Client: What is the target, and where is its site?

Consultant: It is a LytTR family DNA-binding domain-containing protein from Fructilactobacillus sanfranciscensis, possibly just one domain of it. The site spans strands, loops and a helix near the C-terminus.

Client: The target sequence is: MLFLPQIVRFYTENGAVICETDNQHHYRIKERIYFLHNQLPKEMFLQISSAEIVNINKIDYFSLSKAGRYQINLTNGTLTYVSRRFVKTIKEDLS

The starting antibody Fv is: VH: DVQLQESGPGLVKPSQSLSLTCTVTGYSNKGLLYWNWIRQFPGNKLEWMGYINSNGITRYNPSLKSRISITRDTSKNQFFLQLNSVTTEDTATYYCAIKRFEDEYWGQGTLVTVSA VL: DIVLTQSPTIMSVSPGEKVTLTCSASSSDENAVMYWYQQKPGSSPKVWIYSTSKLASGVPARFSGSGSGTSYSLTISSMEAEDAASYFCLQSNKDSATFGGGTKLELK

Co-folded model of the target and the binder:
Amino acid sequence: MLFLPQIVRFYTENGAVICETDNQHHYRIKERIYFLHNQLPKEMFLQISSAEIVNINKIDYFSLSKAGRYQINLTNGTLTYVSRRFVKTIKEDLS
Amino acid sequence: DVQLQESGPGLVKPSQSLSLTCTVTGYSNKGLLYWNWIRQFPGNKLEWMGYINSNGITRYNPSLKSRISITRDTSKNQFFLQLNSVTTEDTATYYCAIKRFEDEYWGQGTLVTVSA
Amino acid sequence: DIVLTQSPTIMSVSPGEKVTLTCSASSSDENAVMYWYQQKPGSSPKVWIYSTSKLASGVPARFSGSGSGTSYSLTISSMEAEDAASYFCLQSNKDSATFGGGTKLELK
Repeated sequence: MLFLPQIVRFYTENGAVICETDNQHHYRIKERIYFLHNQLPKEMFLQISSAEIVNINKIDYFSLSKAGRYQINLTNGTLTYVSRRFVKTIKEDLS
Repeated sequence: DVQLQESGPGLVKPSQSLSLTCTVTGYSNKGLLYWNWIRQFPGNKLEWMGYINSNGITRYNPSLKSRISITRDTSKNQFFLQLNSVTTEDTATYYCAIKRFEDEYWGQGTLVTVSA
Repeated sequence: DIVLTQSPTIMSVSPGEKVTLTCSASSSDENAVMYWYQQKPGSSPKVWIYSTSKLASGVPARFSGSGSGTSYSLTISSMEAEDAASYFCLQSNKDSATFGGGTKLELK
């Protein structure tokens, strides 16, 4: 349905899973984050928390914040964070 | 194991363009990487010039933004600096560097002199 | 634009003495990351401290980094001859990176 290269992230908001695109359109998705993680191409999408999956090709900047959390700036201007549990896996996957 | 080598002309005339190549050996192009150019002026001041990342995103020092271009050849382990309209103030040692998370690998640097 | 000021420009220290190098930013940036680099004559800079206080691989434990807001420091608990070098701070964010002017640390 959606063209995967346009997608920046999937995240949870108020109990719903939202697909966010390059041009900052937002679409409600029936599937849960767990199911999307299992179905999406792993070379393109990376789970960064229990509630969020990002498109690797849309990562602008990846850094360690002063608060000790890894932060991700996405190409569409969105700022998000990697939860502590996911940091090791993400560094391995982005190596 | 990882080695970076800058190459290009050591002497450039004012108003011309400075072009350098960084050749990388012993390193995988896998993952999210940042390929940087940094220069060091006479008197040892360092200036970050810009980067290109694995997704093709570039960021440039605002002081250079109108003159600089950084590109890479994804089929080769090479990335490139072009600096247009140079003056004698662009005389410096130019370094290339790769950054991945906390790891950094630097070239040995190449002196470029801008002189008539 | 952020300006990083390092003082002093040159510091001479006897073996065994405590060394503190400072780096002051012209304004605070909570999303920025602070680095320190060591450079010896004839060599390229090496990352020495990243994320304010974390030591790069191979850096001796006598080095430490600290700071917050606009004020950052690199400390050597006991000066050794191999520590004589120039030290540069760097602050980076998603858009740019800025080096300080450097401090040359000399052995007295």

Consultant: H: and L: mark the binder's heavy and light chains, each numbered sequentially; unprefixed residues are the target's. All structures and binding effects here come from computation rather than measurement. Each candidate is compared with the template, the best design so far.

Client: What would you expect H:Asn55Trp with H:Glu102Pro to do to binding?

Consultant: Probably weaken it greatly. In the template, H:Asn55 hydrogen-bonds to the backbone of Ile56 and Ile59, and H:Glu102 forms a salt bridge with Lys91. Tryptophan is much bulkier and proline is uncharged, but the candidate has no reliable pose to show which matters.

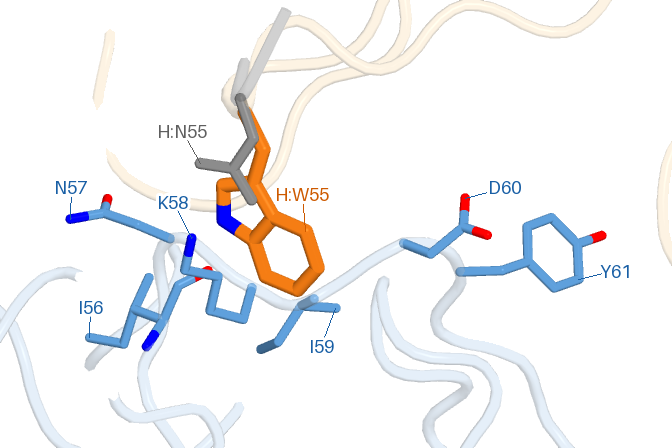
H:Asn55Trp overlaid on the template's pose near Ile56, Asn57 and Ile59, with the old side chain gray, the new one orange and target residues blue. In every panel, a dashed line is a polar contact in that particular model; some don't hold up in repeat predictions, and the text doesn't count them.

Client: Does the variant with H:Phe101Tyr, L:Val33Leu and L:Ser92Asp hold on more tightly?

Consultant: Seemingly not; its predicted grip loosens sharply, and its placement is uncertain. H:Phe101 normally rests against Phe62, Lys91 and Leu94, where a hydroxyl may be unwelcome. The candidate also enlarges L:Val33 beside Leu64 and puts a charge where L:Ser92 hydrogen-bonds to Tyr61.

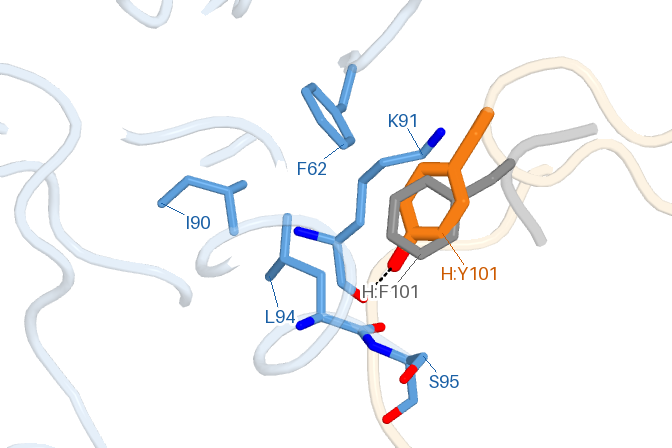
H:Phe101Tyr beside Phe62, Lys91 and Leu94.

Client: Is the candidate with L:Asp29Ser, L:Asn93Asp and L:Lys94Glu a stronger binder than the template?

Consultant: No, it is predicted to be far weaker, with no dependable pose. L:Asp29 and L:Asn93 use their backbones to bond with Lys66 and Tyr61 respectively, while L:Lys94 lies against Tyr61 and Asn73. Adding negative charge to CDR-L3, not far from Asp60, may be the difficulty.

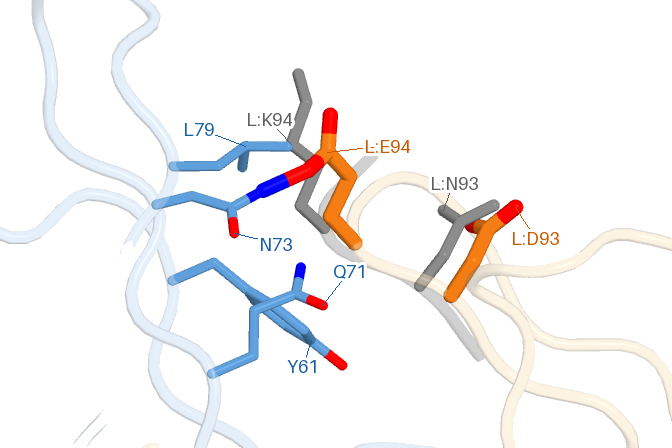
L:Lys94Glu and L:Asn93Asp near Tyr61, Gln71 and Asn73.

Client: True or false: combining H:Lys30Leu, H:Asn55Phe, H:Arg59Tyr and H:Phe101Trp makes a weaker binder.

Consultant: True, much weaker by prediction. H:Lys30 only grazes the target, but the other substitutions remove H:Asn55's hydrogen-bonding amide and H:Arg59's salt bridge to Asp60, and enlarge the ring beside Phe62. Without a trustworthy pose, I cannot apportion the loss.

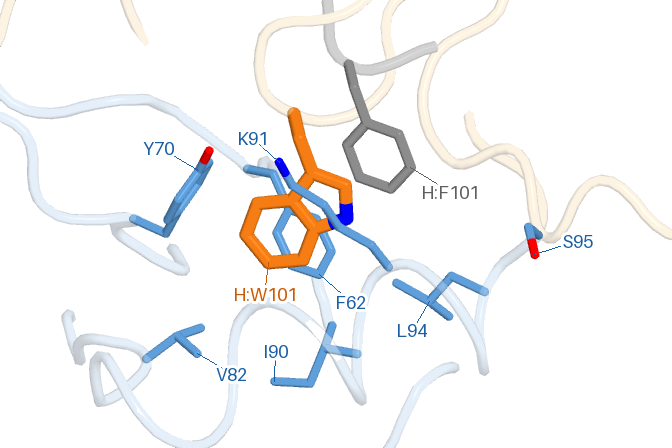
H:Phe101Trp among Phe62, Tyr70, Lys91 and Leu94.

Client: Sort H:Phe101Ala with L:Ser92Met into a bin: stronger, weaker or no change.

Consultant: Weaker, by a wide predicted margin, and no clear binding mode emerges. Alanine cannot fill the space phenylalanine occupies by Phe62 and Leu94, and methionine lacks the serine hydroxyl that can bond to Tyr61. Lost hydrophobic packing is a plausible cause.

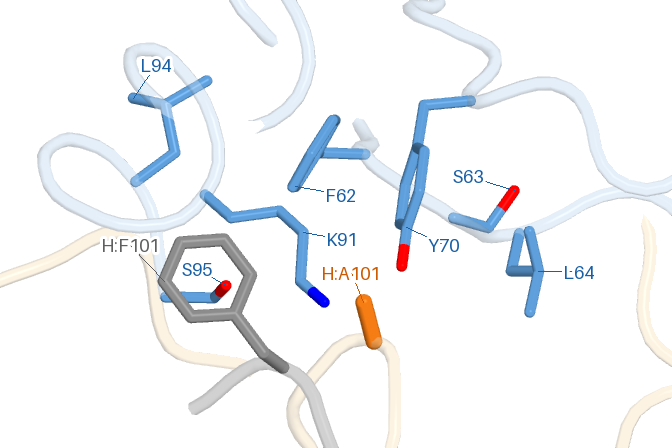
H:Phe101Ala facing Phe62, Lys91 and Leu94.

Client: Does L:Asp29Glu with L:Lys94Leu favour or disfavour binding?

Consultant: It strongly disfavours predicted binding, leaving the pose unresolved. Glutamate keeps the charge near Lys66 but lengthens the side chain, and leucine puts an uncharged branch against Tyr61 and Asn73. The old contacts don't explain so large a drop.

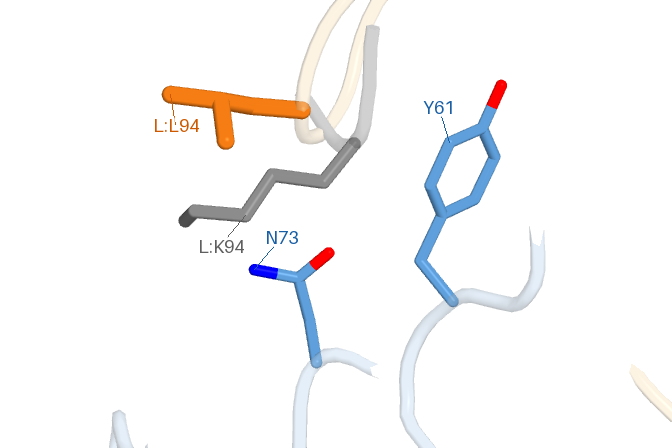
L:Lys94Leu overlaid on the template's pose beside Tyr61 and Asn73.

Client: What would you expect from H:Gly31Ala with H:Asn55Asp?

Consultant: Probably little change in binding. H:Ala31 only brushes Leu94, much as glycine does. Aspartate cannot donate asparagine's hydrogen bonds and makes no lasting contact, and H:Asn53 loses its bond to Asp60. New links may compensate: H:Arg100 bonds to the Leu94 backbone and L:Lys94 pairs with Asp60. The template stays.

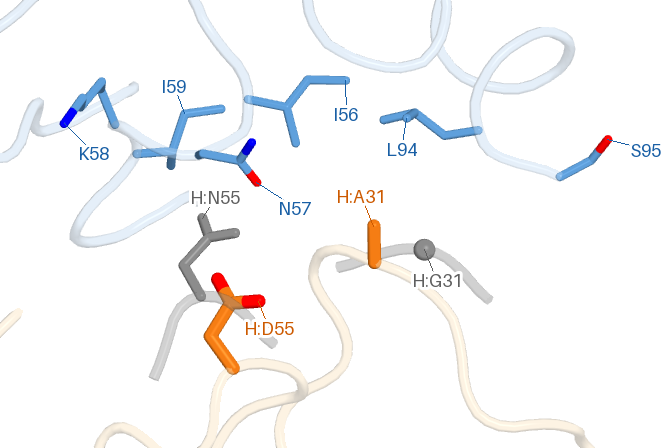
H:Asn55Asp and H:Gly31Ala with Ile56, Asn57, Ile59 and Leu94.

Client: Does H:Arg59Tyr with L:Glu30Gln hold the target more tightly?

Consultant: Seemingly not; the modelled grip is far looser and the pose doubtful. Tyrosine gives up the salt bridge to Asp60, and glutamine removes a negative charge that skims Lys66. Either loss could matter in this template.

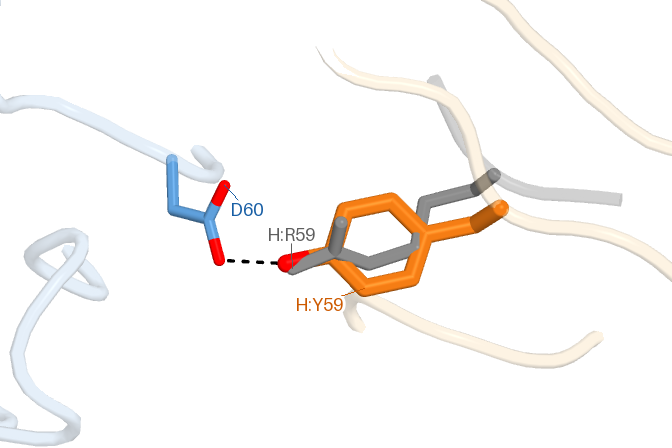
H:Arg59Tyr next to Asp60.

Client: Do H:Ile57Arg, H:Phe101Asp, L:Ser51Met and L:Lys94Met together give a stronger binder?

Consultant: No, a far weaker one is predicted, with no convincing placement. Charges replace both the isoleucine lying on Asp60 and Thr75 and the phenylalanine on Phe62, while methionines arrive beside Leu64 and Tyr61. Burying aspartate in a hydrophobic patch is generally costly, though it is only one suspect here.

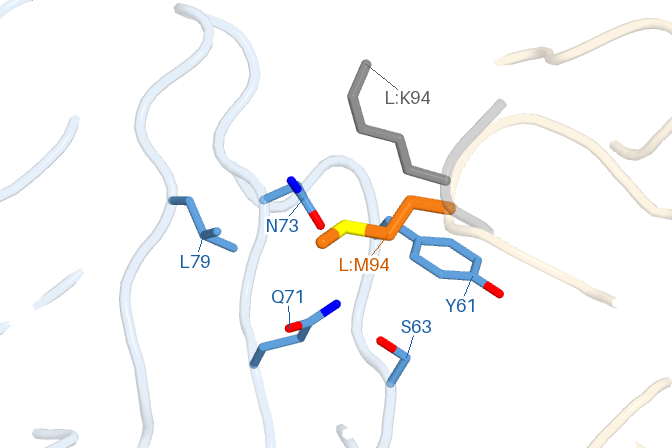
L:Lys94Met overlaid on the template's pose near Tyr61 and Asn73.

Client: True or false: H:Asn55Asp with H:Glu102Asp weakens binding.

Consultant: True; predicted binding falls steeply, and the pose is uncertain. Since H:Asn55Asp is tolerated alongside H:Gly31Ala, suspicion falls on H:Glu102Asp or this particular pairing. The shorter acid may not reach Lys91.

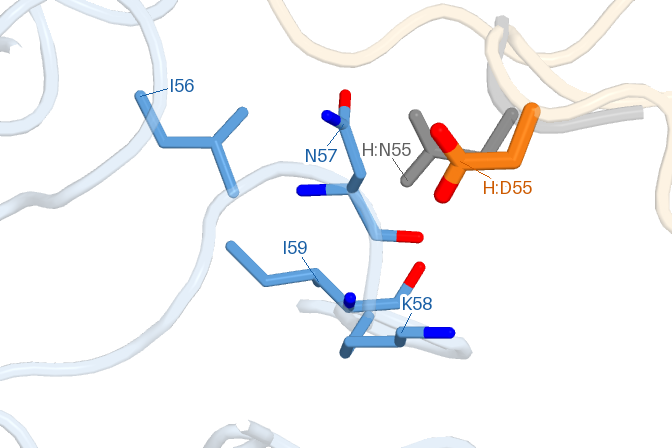
H:Asn55Asp overlaid on the template's pose by Ile56, Asn57 and Ile59.

Client: Which bin takes L:Ser92Phe with L:Asp95His: stronger, weaker or no change?

Consultant: Stronger, as predicted, so this becomes the template. L:Phe92 trades serine's hydrogen bond to Tyr61 for packing against it. L:His95 just reaches Asp60, where the old aspartate has no steady contact. H:Tyr51 gains a hydrogen bond to Asp60 and H:Asn53 to the Ile59 backbone, while bonds to Lys66 disappear. Aromatic packing and less negative charge near Asp60 may both help.

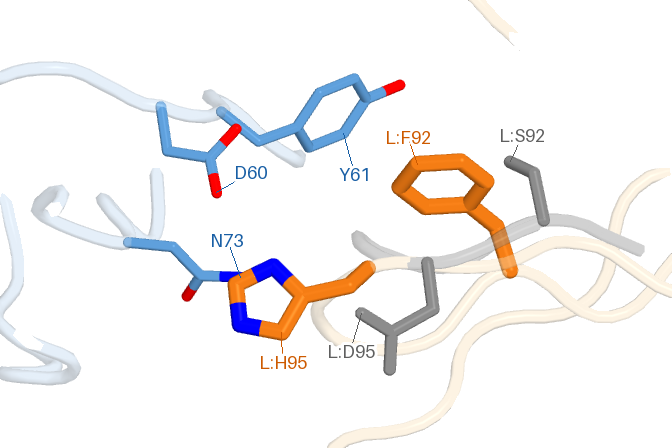
L:Ser92Phe and L:Asp95His with Asp60, Tyr61 and Asn73.

Client: Comment on whether H:Tyr34Gln with H:Arg59Tyr favours binding.

Consultant: It favours binding in the prediction, and both carry forward. H:Tyr34 bonds to the backbone from Asp60 to Phe62; the slimmer glutamine keeps the Phe62 bond and nestles against that residue. H:Tyr59 replaces the Asp60 salt bridge with a hydrogen bond. The pose shifts, with H:Val2 and H:Tyr27 taking over Leu94 from H:Leu32. H:Arg59Tyr also appears in much poorer candidates, so its effect seems to depend on its surroundings.

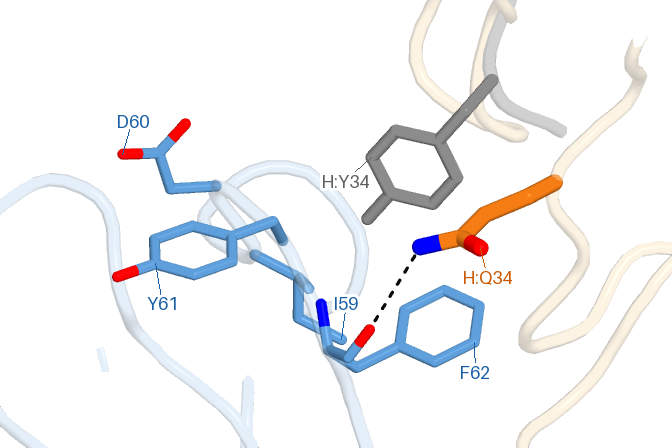
H:Tyr34Gln alongside Ile59, Asp60, Tyr61 and Phe62.

Client: What would you expect H:Gln34Tyr with L:Phe92Ser to do?

Consultant: Probably weaken binding, so the template stands. The restored tyrosine keeps the Phe62 backbone bond and adds packing on Tyr61. But L:Phe92, which in this template leans on Ser63, gives way to a serine with no stable contact, and H:Asn53 loses its Asp60 bond. Those losses may outweigh the gain.

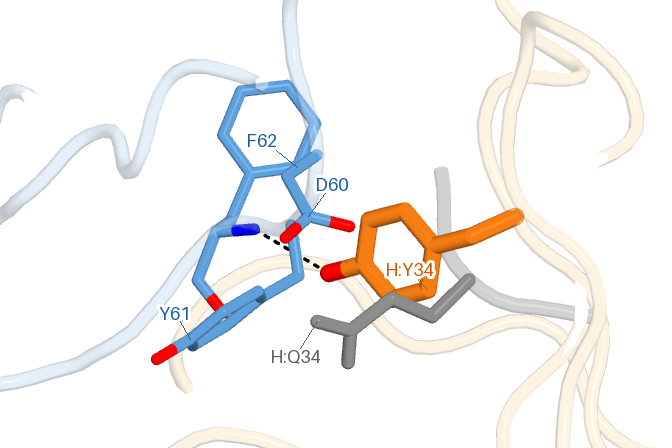
H:Gln34Tyr near Asp60, Tyr61 and Phe62, with the template overlaid on the candidate's pose.

Client: Does the H:Gly26Phe and H:Leu32Pro variant hold on more tightly?

Consultant: Seemingly not; its computed grip is much looser. H:Phe26 finds no steady partner, whereas glycine grazes Leu94 and Ser95. H:Leu32 reaches Leu46, Phe62 and Ile72, but proline meets Ile59 and Phe62 instead. The Leu94 packing by H:Val2 and H:Tyr27 goes, as does H:Gln34's bond to Phe62. Losing glycine and adding proline could both distort CDR-H1.

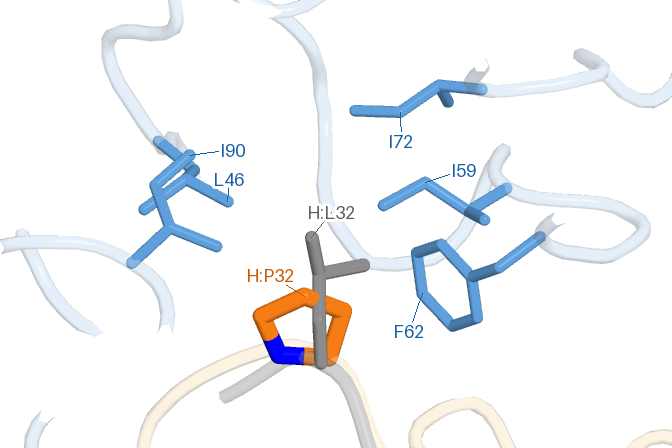
H:Leu32Pro among Leu46, Ile59, Phe62 and Ile72.

Client: Is the candidate with H:Gly31Glu, H:Tyr59Arg, L:Thr52Tyr and L:Ser96Thr stronger than the template?

Consultant: Yes, it is predicted to be stronger and becomes the template. Arginine restores the Asp60 salt bridge. H:Glu31 packs against Ser95 and L:Tyr52 against Lys66, both from previously idle positions, while L:Thr96, like the serine, has no steady contact. The pose shifts again, returning H:Leu32 to Leu94 and H:Tyr51 to Asp60. The gain may be shared among these changes.

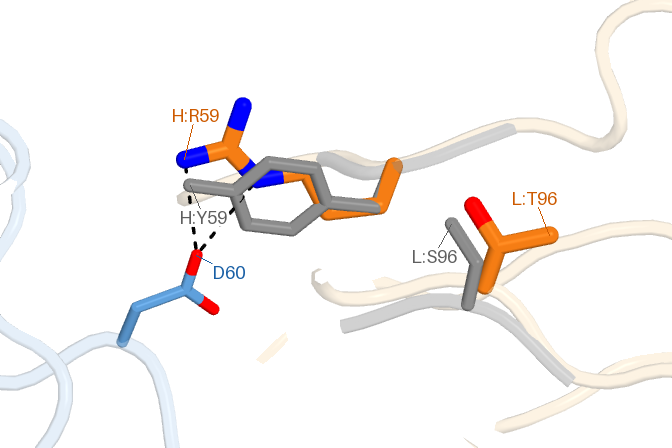
H:Tyr59Arg and L:Ser96Thr with Asp60, the previous template overlaid on the candidate's pose.

Client: True or false: H:Lys30Arg, H:Leu32Ile and H:Gln34Leu together weaken binding.

Consultant: False; predicted binding strengthens, and these carry forward. Unlike the lysine, H:Arg30 engages the target, bonding to the Asp93 backbone and lying against Ser95. H:Ile32 keeps the Leu94 packing, though not the backbone bond, and swaps Ile59 and Phe62 for Ile56. H:Leu34 sits on Tyr61, which glutamine by now hardly reaches. A nonpolar side chain plausibly suits that ring, but no substitution is isolated.

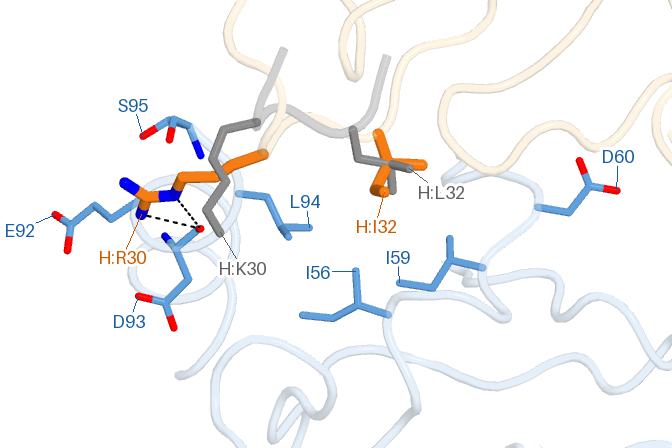
H:Leu32Ile and H:Lys30Arg near Ile56, Asp93, Leu94 and Ser95.

Client: Which design is best overall?

Consultant: That last candidate, with a confidently modelled interface and far better predicted binding than the start. Its sequence is: VH: DVQLQESGPGLVKPSQSLSLTCTVTGYSNREILLWNWIRQFPGNKLEWMGYINSNGITRYNPSLKSRISITRDTSKNQFFLQLNSVTTEDTATYYCAIKRFEDEYWGQGTLVTVSA VL: DIVLTQSPTIMSVSPGEKVTLTCSASSSDENAVMYWYQQKPGSSPKVWIYSYSKLASGVPARFSGSGSGTSYSLTISSMEAEDAASYFCLQFNKHTATFGGGTKLELK

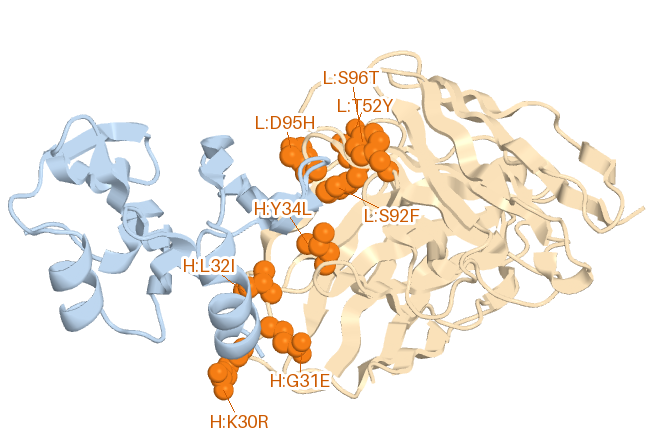
The final complex, with the target pale blue, the binder pale orange and side chains that differ from the start as orange spheres.

Client: So what does this target want from a binder?

Consultant: The predictions favor polar partners along Ile56 to Asp60: H:Asn53 and H:Asn55 for the backbone, and H:Tyr51 and H:Arg59 for Asp60, with H:Ile57 packed alongside. Tyr61 suits nonpolar or aromatic neighbours, here H:Leu34, L:Phe92 and L:His95. H:Phe101 covers Phe62, Tyr70 and Lys91, and H:Ile32 covers Ile56 and Leu94. At the edges, H:Arg30 and H:Glu31 meet the C-terminus, H:Glu102 and L:Ser51 bond to the Leu64 backbone, and L:Tyr52 lies on Lys66.

The predictions argue against replacing H:Phe101, H:Glu102 or L:Lys94, putting bulky rings at H:Asn55, adding acids to CDR-L3, or placing proline at heavy position 32. Each of those appears only alongside other substitutions, so these cautions are inferences.